The binder is a nanobody (VHH) of 118 residues, and its target is a DUF6922 domain-containing protein from Chloroflexota, possibly shown here as a single domain.

Target sequence: MSSMASSENTTTIEHPSSTNKLPSYTHRFFWDVDPMQLEIDEHYRYVVERLLEYGDLPAVRWLLAFFSPQDIIPVLQTSRRLSPFSANYWALFFDVNKENILCLSTPSLREPKPIWPY
Starting parent sequence: QVQLVETGGGLVQAGGSLRLSCATSGFDFDEVSMGWYRQAPGKERELVASINIRRRPYYADSVKGRFTISRDNAKNTISLEMNSLKPDDTAVYYCNIVYYLGYDGDNWGQGTQVTVSS

Predicted complex (target, then binder):
């Protein structure tokens, strides 16, 4: 028997802080659904995209702890909904080339933000 | 107040195995992703493995298939099982918090030396 796998097969099966449900402090960023019913793994792109754009510091810290960069970076790169401001910020954070980020490399997705017509 | 104590290093022949451990205190271990870094003489410190709060691992290509990261939230520890060790794995190994917004990464333990002889 290999002793190299001692941690996975052994002592502690903890009830994790890693449930498939959104923490309560993130719920206010999901105004268009019932966040208590949302299964994160089934909707991970939506969760990642929403919090990258709108999350406050605690929500984003949870996002970065709960997901891996291998899950977040593809969302950053392929999102059509992130603002250029958010996309630039996260490109720097993850050291991702802006040319590989759809929101930054596609003119029709540039920052059009109408404050309000008058 | 963040404390990180690495243990388990040593001298081993190529093809051998080691298990590193990292004891942590001074932060909410259950709420952060953790990682193992290494630094060989004259090289920059590099991330070799990380594990998020859902226990999903990431591995650098150079160690994938040979190293296994795990975490024990009851003991606030992470471990690195290293198999099929190569001379190129010789380095000081460090643990730390990873992907945490606002953490500048200035808190490093003393590390643990791993030396793989040919």
């Amino acid at each position: 028997m290999s002793s190299m796998a001692s941690s996975e097969n052994t002592t502690t099966i903890e009830h994790p802080s890693s449930t498939n449900k959104l923490p309560s402090y993130t719920h206010r960023f999901f105004w268009d659904v019932d966040p208590m019913q949302l299964e994160i793994d089934e909707h991970y792109r939506y969760v990642v995209e929403r919090l990258l754009e709108y999350g406050d510091l605690p929500a984003v810290r949870w996002l970065l702890a709960f997901f891996s960069p291998q899950d977040i970076i593809p969302v950053l790169q392929t999102s059509r909904r992130l603002s250029p401001f958010s996309a630039n910020y996260w490109a720097l954070f993850f050291d991702v080339n802006k040319e590989n980020i759809l929101c930054l490399s596609t003119p029709s997705l540039r920052e059009p933000k109408p404050i309000w017509p008058y | 107040q963040v404390q990180l104590v690495e243990t388990g290093g040593g001298l081993v022949q190529a093809g051998g195995s080691l298990r590193l451990s990292c004891a942590t205190s001074g932060f909410d271990f259950d709420e952060v992703s953790m990682g193992w870094y290494r630094q060989a003489p004259g090289k920059e410190r590099e991330l070799v493995a990380s594990i998020n709060i859902r226990r999903r691992p990431y591995y650098a290509d150079s160690v994938k298939g040979r190293f296994t990261i795990s975490r024990d939230n009851a003991k606030n520890t992470i471990s690195l099982e290293m198999n099929s060790l190569k001379p190129d794995d010789t380095a000081v190994y460090y643990c730390n918090i990873v992907y945490y917004l606002g953490y500048d990464g200035d808190n490093w333990g003393q590390g643990t030396q791993v030396t793989v002889s040919s």

Every structure and every binding effect described here is computed; none has been measured at the bench. Residues are numbered sequentially along each chain as shown, not by an antibody scheme.

The modelled site on the target is mostly helical. Leu57, Val60, Leu64, Trp90 and Phe93 offer greasy surface, Arg61 and Asp41 carry opposite charges, and a short loop at Phe67 and Ser68 leads to Pro69, Gln70 and Asp71. In the starting nanobody, the side chains of Ser33 (CDR1) and Asn52 (CDR2) hydrogen-bond to the target backbone at Ala65 and Phe66. Ile53 pairs backbone to backbone with Ala65. Arg54 and Arg56 form salt bridges with target Asp41 and Asp71, and Tyr58 lies against Gln70. From CDR3, Tyr99 meets Pro69, Tyr100 meets Arg61, and Leu101 fills the pocket of Leu57, Val60 and Phe93 while its backbone hydrogen-bonds to Arg61.

Mutant 1: p.Asn52Leu

Should the binder carry p.Asn52Leu, its predicted affinity for the target will fall sharply, so the parent sequence stays as it is. Asn52, in CDR2, uses its side chain to hydrogen-bond to the backbone of target Phe66. No reliable placement emerges for the mutant, so its new contacts cannot be read. A likely reason is that leucine, being purely hydrocarbon, cannot replace that hydrogen bond.

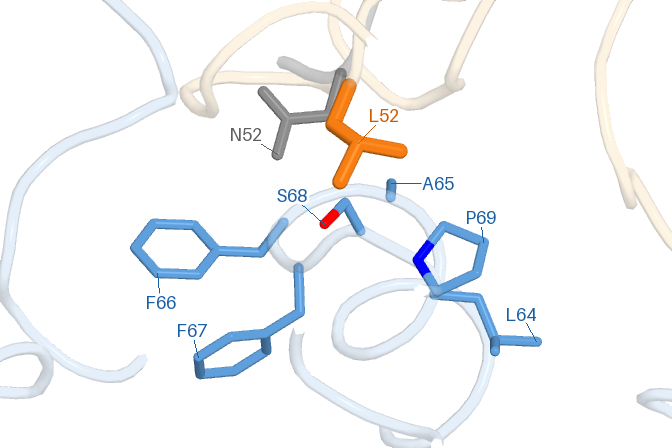
p.Asn52Leu shown on the parent pose near target Ala65, Phe66 and Phe67, with the old side chain gray, the new one orange and the target blue. Each close-up shows one of several predicted models, with close polar atoms joined by dashes; some don't hold up in repeat predictions, and the text doesn't count them.

Mutant 2: p.Arg56Tyr

When introduced into this binder, p.Arg56Tyr is predicted to impair binding severely, and the parent sequence is retained. Arg56 sits in CDR2 and forms a salt bridge with target Asp71. The mutant's pose is too uncertain to show what tyrosine does instead. The substitution removes a positive charge and adds an aromatic ring; the bulky ring may suit this polar spot poorly, but this mutant alone cannot separate the two changes.

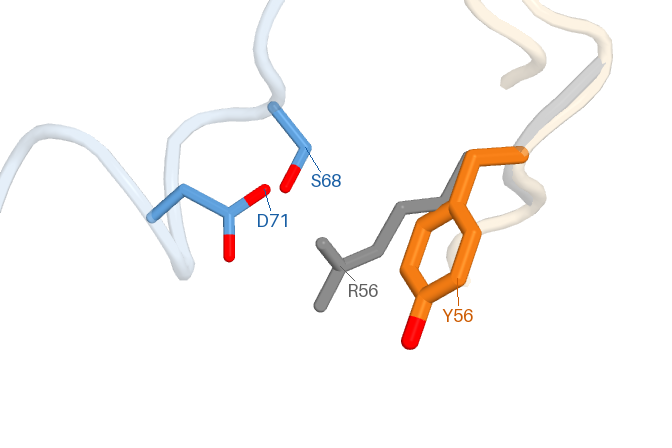
p.Arg56Tyr shown on the parent pose, beside target Ser68 and Asp71.

Mutant 3: p.Arg54Phe

In this binder, p.Arg54Phe is expected to reduce binding by a wide margin, leaving the parent sequence in place. Arg54, also in CDR2, makes a salt bridge with target Asp41 and rests on Phe66. Phenylalanine could in principle keep a greasy contact, but it has no charge to offer Asp41, which probably explains much of the loss. The model gives no dependable view of the new interface.

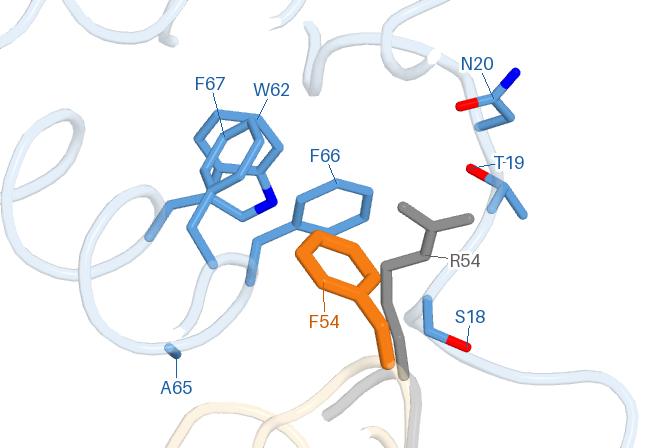
p.Arg54Phe shown on the parent pose, near target Trp62, Phe66 and Phe67.

Mutant 4: p.Arg54Leu

Should the binder carry p.Arg54Leu, its affinity is again predicted to drop steeply, and the substitution is not kept. The position is the same, with Asp41 and Phe66 as the partners at stake. Leucine is smaller than phenylalanine but equally uncharged, so the missing partner for Asp41 remains the simplest inference. Here too, the mutant's own contacts cannot be trusted.

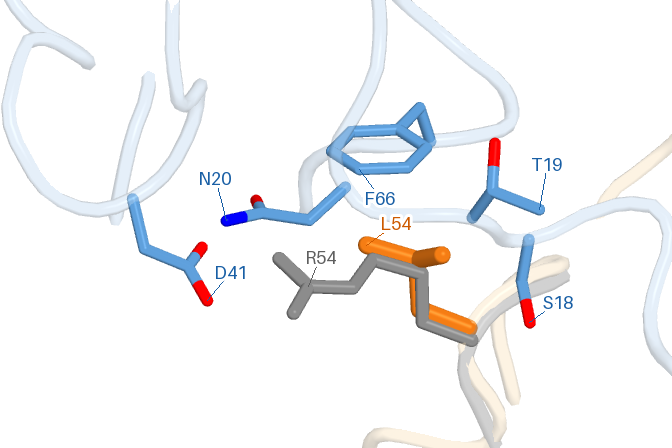
p.Arg54Leu shown on the parent pose, near target Asp41 and Phe66.

Mutant 5: p.Tyr58Asp

When introduced into this binder, p.Tyr58Asp is predicted to improve binding, and it is carried into the parent sequence. Tyr58, at the end of the CDR2 contact stretch, only leans on target Gln70. The aspartate touches both Pro69 and Gln70 and hydrogen-bonds to Gln70. A compact, acidic side chain seems to suit the polar amide of Gln70 better than a large ring does.

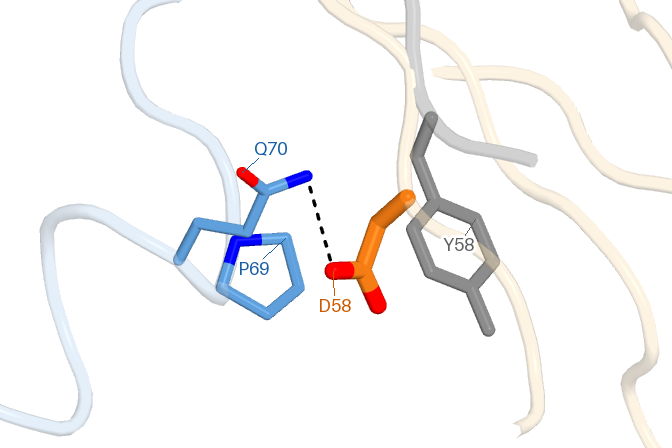
p.Tyr58Asp beside target Pro69 and Gln70.

Mutant 6: p.Pro57Leu

In this binder, p.Pro57Leu is modelled to reduce binding, so the parent sequence, now with Asp58, stands. Pro57 contributes through its backbone, which hydrogen-bonds to target Gln70. With leucine, that bond disappears and only a glancing approach to Gln70 remains. Asn52 also loses its contact with Phe67, and Asp58 its contact with Gln70. Leucine lacks proline's rigid ring, so a change in the loop's backbone may be responsible.

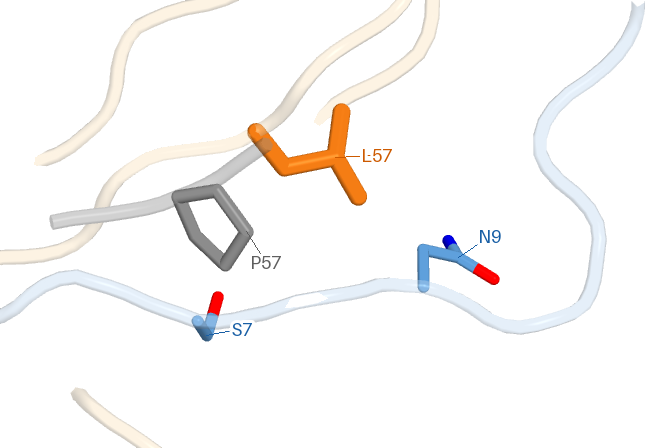
p.Pro57Leu, with target Ser7 and Asn9 drawn nearby.

Mutant 7: p.Arg54Asn

Should the binder carry p.Arg54Asn, its affinity is predicted to fall far below that of the parent sequence, which is kept. In the current parent, Arg54 pairs with Asp41, hydrogen-bonds to the backbone of Phe66 and lies against the Phe66 ring. Asparagine keeps only the ring contact. Asn52 gains contact with Phe66 but leaves Phe67, Ser33 loses its hydrogen bond to the backbone of Leu64, and Asp58 leaves Pro69. Asparagine is polar but short and neutral, so it probably cannot stand in for arginine opposite Asp41.

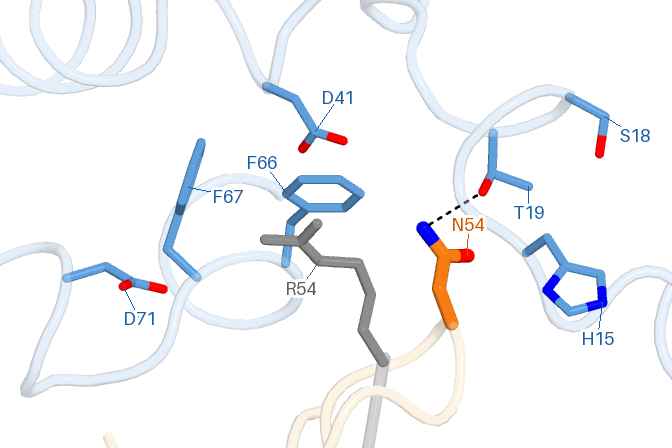
p.Arg54Asn with target Asp41, Phe66 and Phe67.

Mutant 8: p.Arg56Asn

When introduced into this binder, p.Arg56Asn is predicted to have about no effect on binding, and the parent sequence is left unchanged. The salt bridge from Arg56 to target Asp71 is lost, and asparagine finds no lasting partner on the target. The pair with Asp71 therefore appears to add little net benefit, perhaps because it lies in a polar setting where a small polar residue is also tolerated.

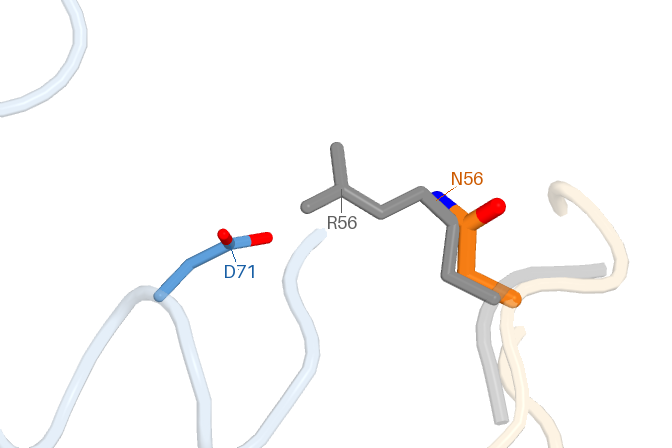
p.Arg56Asn beside target Asp71.

Mutant 9: p.Leu101Ile

In this binder, p.Leu101Ile is predicted to boost binding, and it joins p.Tyr58Asp in the parent sequence. Leu101, in CDR3, occupies the greasy pocket of Leu57, Val60 and Phe93. Isoleucine keeps those contacts and the backbone hydrogen bond to Arg61, and it also reaches Leu64 and Trp90. The hydrogen bond from Tyr100 to Arg61 is lost along the way. The two residues are equally greasy but differently branched, so the gain probably reflects a better fit.

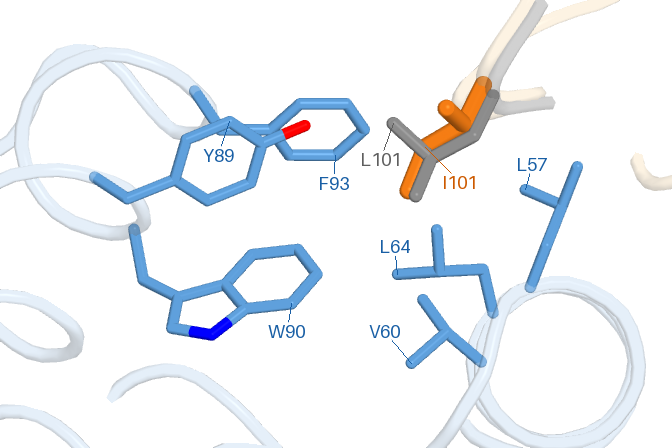
p.Leu101Ile in the target pocket of Leu57, Val60, Leu64, Trp90 and Phe93.

Mutant 10: p.Gly102Ser

Should the binder carry p.Gly102Ser, a large fall in affinity is predicted, and the parent sequence holds. Gly102 follows Ile101 in CDR3 and only grazes target Arg61, so little direct contact is at risk. The mutant has no trustworthy pose. Serine adds a side chain where glycine has none and makes the backbone less flexible, which may disturb the loop, though the contacts themselves do not show this.

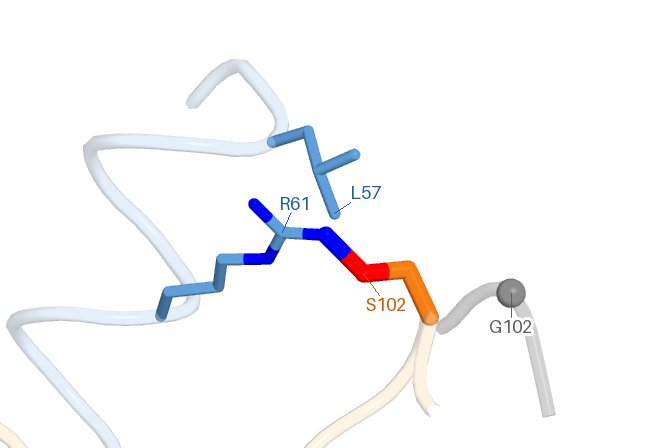
p.Gly102Ser near target Leu57 and Arg61.

Mutant 11: p.Ile53Trp

When introduced into this binder, p.Ile53Trp is predicted to impair binding greatly, so the parent sequence does not change. Ile53, in CDR2, pairs its backbone with that of target Ala65 while its side chain covers Ala65 and Phe66. No believable arrangement is found with tryptophan. Its much larger ring system may simply be too big for the space that isoleucine fills.

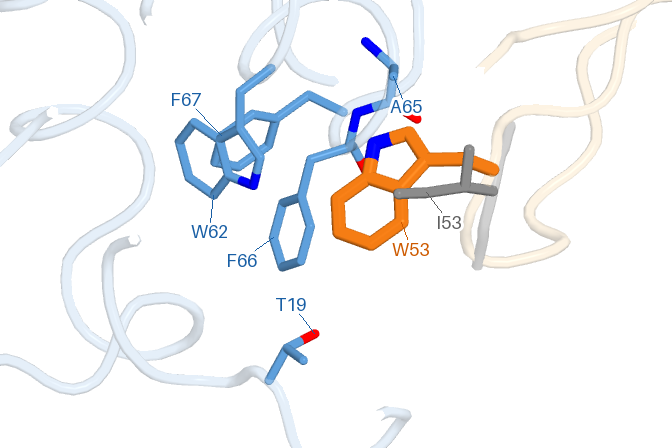
p.Ile53Trp shown on the parent pose, near target Ala65, Phe66 and Phe67.

Mutant 12: p.Asn52Tyr

In this binder, p.Asn52Tyr is expected to weaken binding heavily, and Asn52 remains in the parent sequence. The hydrogen bond to the backbone of Phe66 and the contact with Phe67 give way to contacts with Ser68 and Pro69. Around it, Arg56 loses its salt bridge with Asp71, Ile53 leaves Phe66, Arg55 newly touches Phe67 and Asp71, and Ser33 switches its hydrogen bond from the backbone of Leu64 to that of Ala65. Tyrosine is polar at its tip but far bulkier than asparagine, so size is the likelier problem.

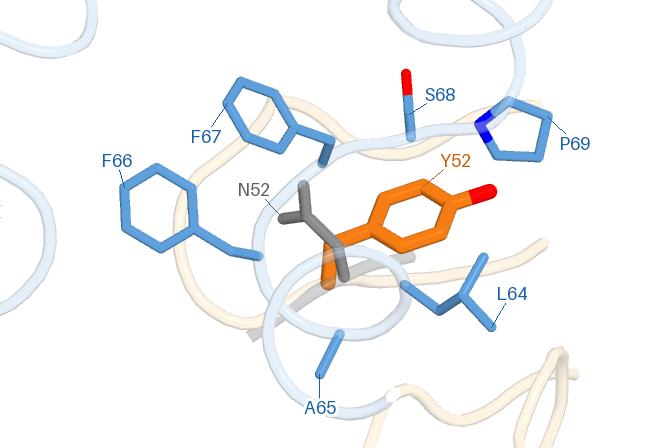
p.Asn52Tyr with target Phe66, Phe67, Ser68 and Pro69.

Mutant 13: p.Ser50Gly

Should the binder carry p.Ser50Gly, its affinity is predicted to decline drastically, and the substitution is dropped. Ser50, at the start of CDR2, barely reaches target Pro69. In the mutant the nanobody docks differently, and Gly50 lies near Leu92 instead. So small a contact does not explain so large an effect; glycine's extra backbone flexibility is one possible cause.

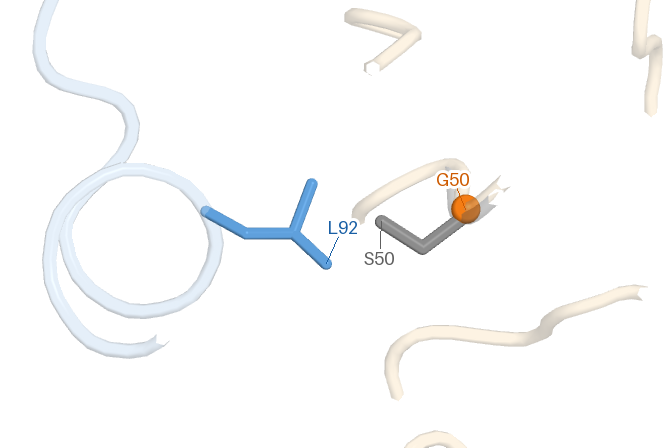
p.Ser50Gly near target Leu92, with the parent binder laid onto the mutant's pose.

Mutant 14: p.Arg54Asn

When introduced into this binder, now with Ile101 present, p.Arg54Asn is once more predicted to impair binding strongly, and Arg54 is kept. The salt bridge with Asp41 goes, and asparagine makes only slight contact with Phe66. The binder shifts on the target; Asn52 leaves Phe67 and Asp58 leaves Pro69, while Tyr100 regains a hydrogen bond to Arg61. That gain evidently does not compensate, in keeping with a need for positive charge opposite Asp41.

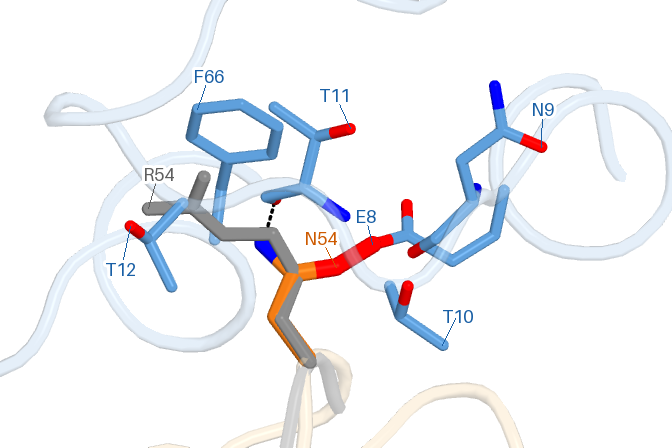
p.Arg54Asn near target Phe66 and the Glu8 to Thr12 stretch, with the parent binder laid onto the mutant's pose.

Mutant 15: p.Tyr99Lys

In this binder, p.Tyr99Lys is modelled to cut binding substantially, so the parent sequence continues. Tyr99, in CDR3, lies against target Pro69, Phe93 and Phe94. The lysine mutant yields no interface clear enough to read. A flexible, charged side chain is probably a poor match for this greasy, aromatic patch.

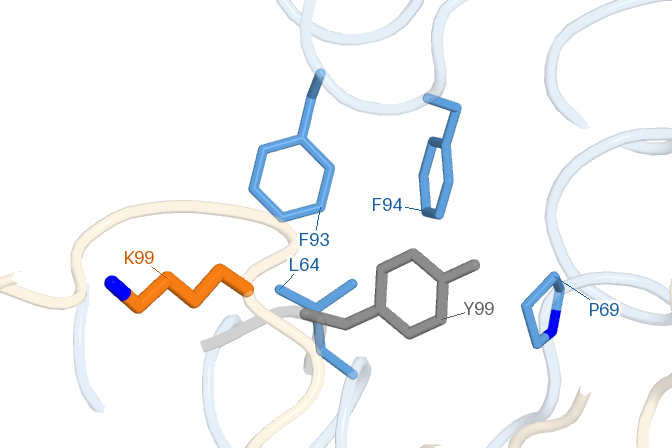
p.Tyr99Lys shown on the parent pose, near target Pro69, Phe93 and Phe94.

Mutant 16: p.Ile53Ala

Should the binder carry p.Ile53Ala, its affinity is predicted to fall markedly, by a large step, and Ile53 stays. The backbone pairing with Ala65 survives, as does contact with that residue, but the contact with Phe66 is gone. Asn52 also leaves Phe67, while Tyr100 gains a hydrogen bond to Arg61. Alanine is probably too small to cover the greasy surface that isoleucine covers.

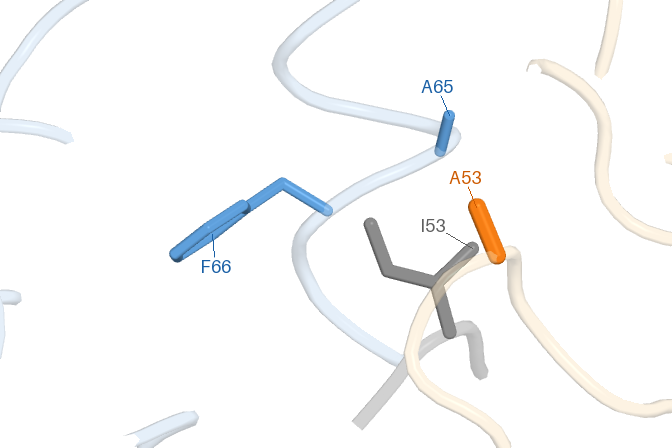
p.Ile53Ala with target Ala65 and Phe66.

Mutant 17: p.Tyr100Ala

When introduced into this binder, p.Tyr100Ala is predicted to impair binding by a large margin, and the parent sequence persists. Tyr100, in CDR3, covers target Arg61, whereas alanine holds no steady contact. Ile101 also loses Val60, although Tyr99 gains Leu64 and Ser33 gains a hydrogen bond to the backbone of Ala65. Losing the large aromatic side chain over Arg61 is the plainest explanation.

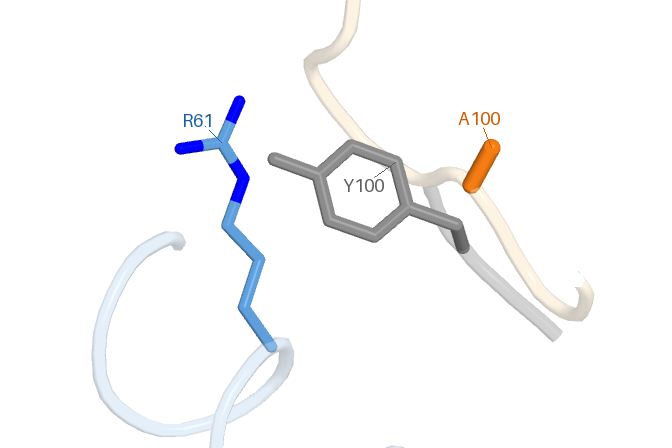
p.Tyr100Ala beside target Arg61.

Mutant 18: p.Val32Ala

In this binder, p.Val32Ala is predicted to reduce binding profoundly, so Val32 is kept. This CDR1 residue makes only marginal contact with target Ala65, and the mutant's placement is unresolved. The contacts do not account for the size of the effect. Alanine is smaller, and a looser fit within the nanobody itself is possible but not shown.

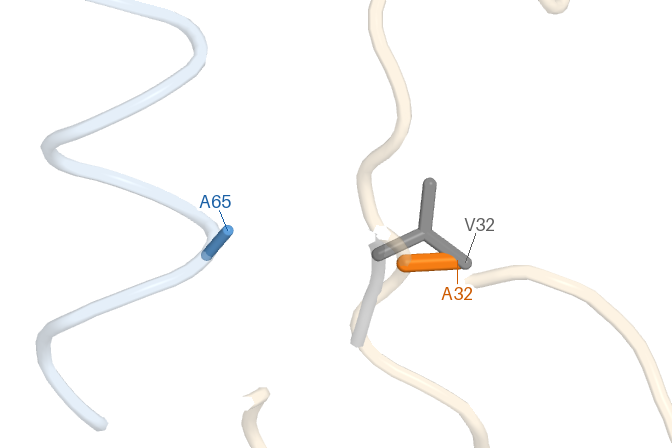
p.Val32Ala shown on the parent pose, near target Ala65.

Mutant 19: p.Tyr99Leu

Should the binder carry p.Tyr99Leu, its affinity is predicted to fall, though not drastically, and Tyr99 remains. Leucine keeps contact with Pro69 and Phe93 but loses Phe94. The pose shifts, and Arg56 gains a hydrogen bond to Gln70. Leucine preserves the greasy character but not the broad aromatic ring, which may explain a partial loss.

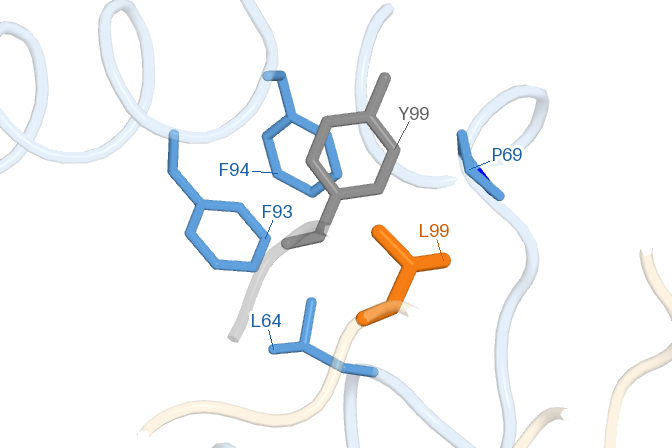
p.Tyr99Leu with target Leu64, Pro69, Phe93 and Phe94.

The resulting binder

The best sequence overall carries p.Tyr58Asp + p.Leu101Ile, and its predicted binding is far better than that of the starting nanobody.

Final sequence: QVQLVETGGGLVQAGGSLRLSCATSGFDFDEVSMGWYRQAPGKERELVASINIRRRPDYADSVKGRFTISRDNAKNTISLEMNSLKPDDTAVYYCNIVYYIGYDGDNWGQGTQVTVSS

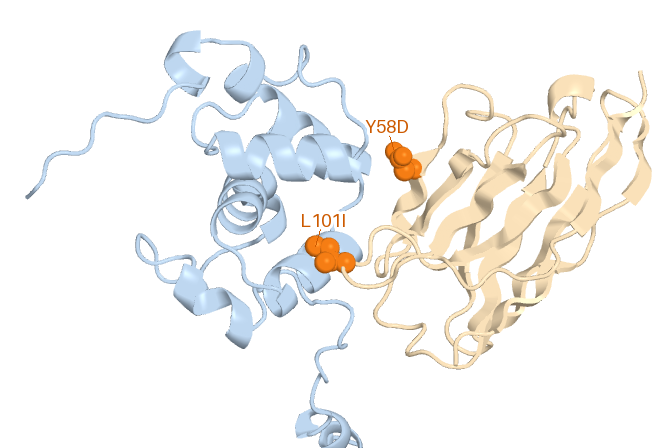
The whole modelled complex, with the target pale blue, the binder pale orange, and the changed side chains at Asp58 and Ile101 as orange spheres.

What this target wants from a binder

The predictions favor a CDR2 that combines precise polar contacts with one modest greasy side chain. Position 52 favors asparagine, whose side chain reaches the backbone of Phe66; both a greasy leucine and a bulky tyrosine fare badly. Position 53 favors a mid-sized aliphatic residue against Ala65 and Phe66, since alanine and tryptophan both lose heavily. Position 54 favors arginine opposite Asp41, as every neutral replacement tried is costly. Position 56 is more forgiving: asparagine holds level without the salt bridge to Asp71, but tyrosine does not. Proline is preferred over leucine at 57, and a small acidic residue over tyrosine at 58, near Pro69 and Gln70.

In CDR3, position 99 favors an aromatic ring against Pro69, Phe93 and Phe94, with leucine a weaker substitute and lysine a poor one. Position 100 favors tyrosine over alanine above Arg61, and position 101 favors isoleucine in the pocket of Leu57, Val60, Leu64, Trp90 and Phe93. Val32, Ser50 and Gly102 touch the target very little, yet the one substitution tried at each is predicted to be very damaging, for reasons the contacts leave open. The broader advice is to avoid removing charge opposite Asp41, putting bulk at positions 52 and 53, or treating residues with few contacts as free to change.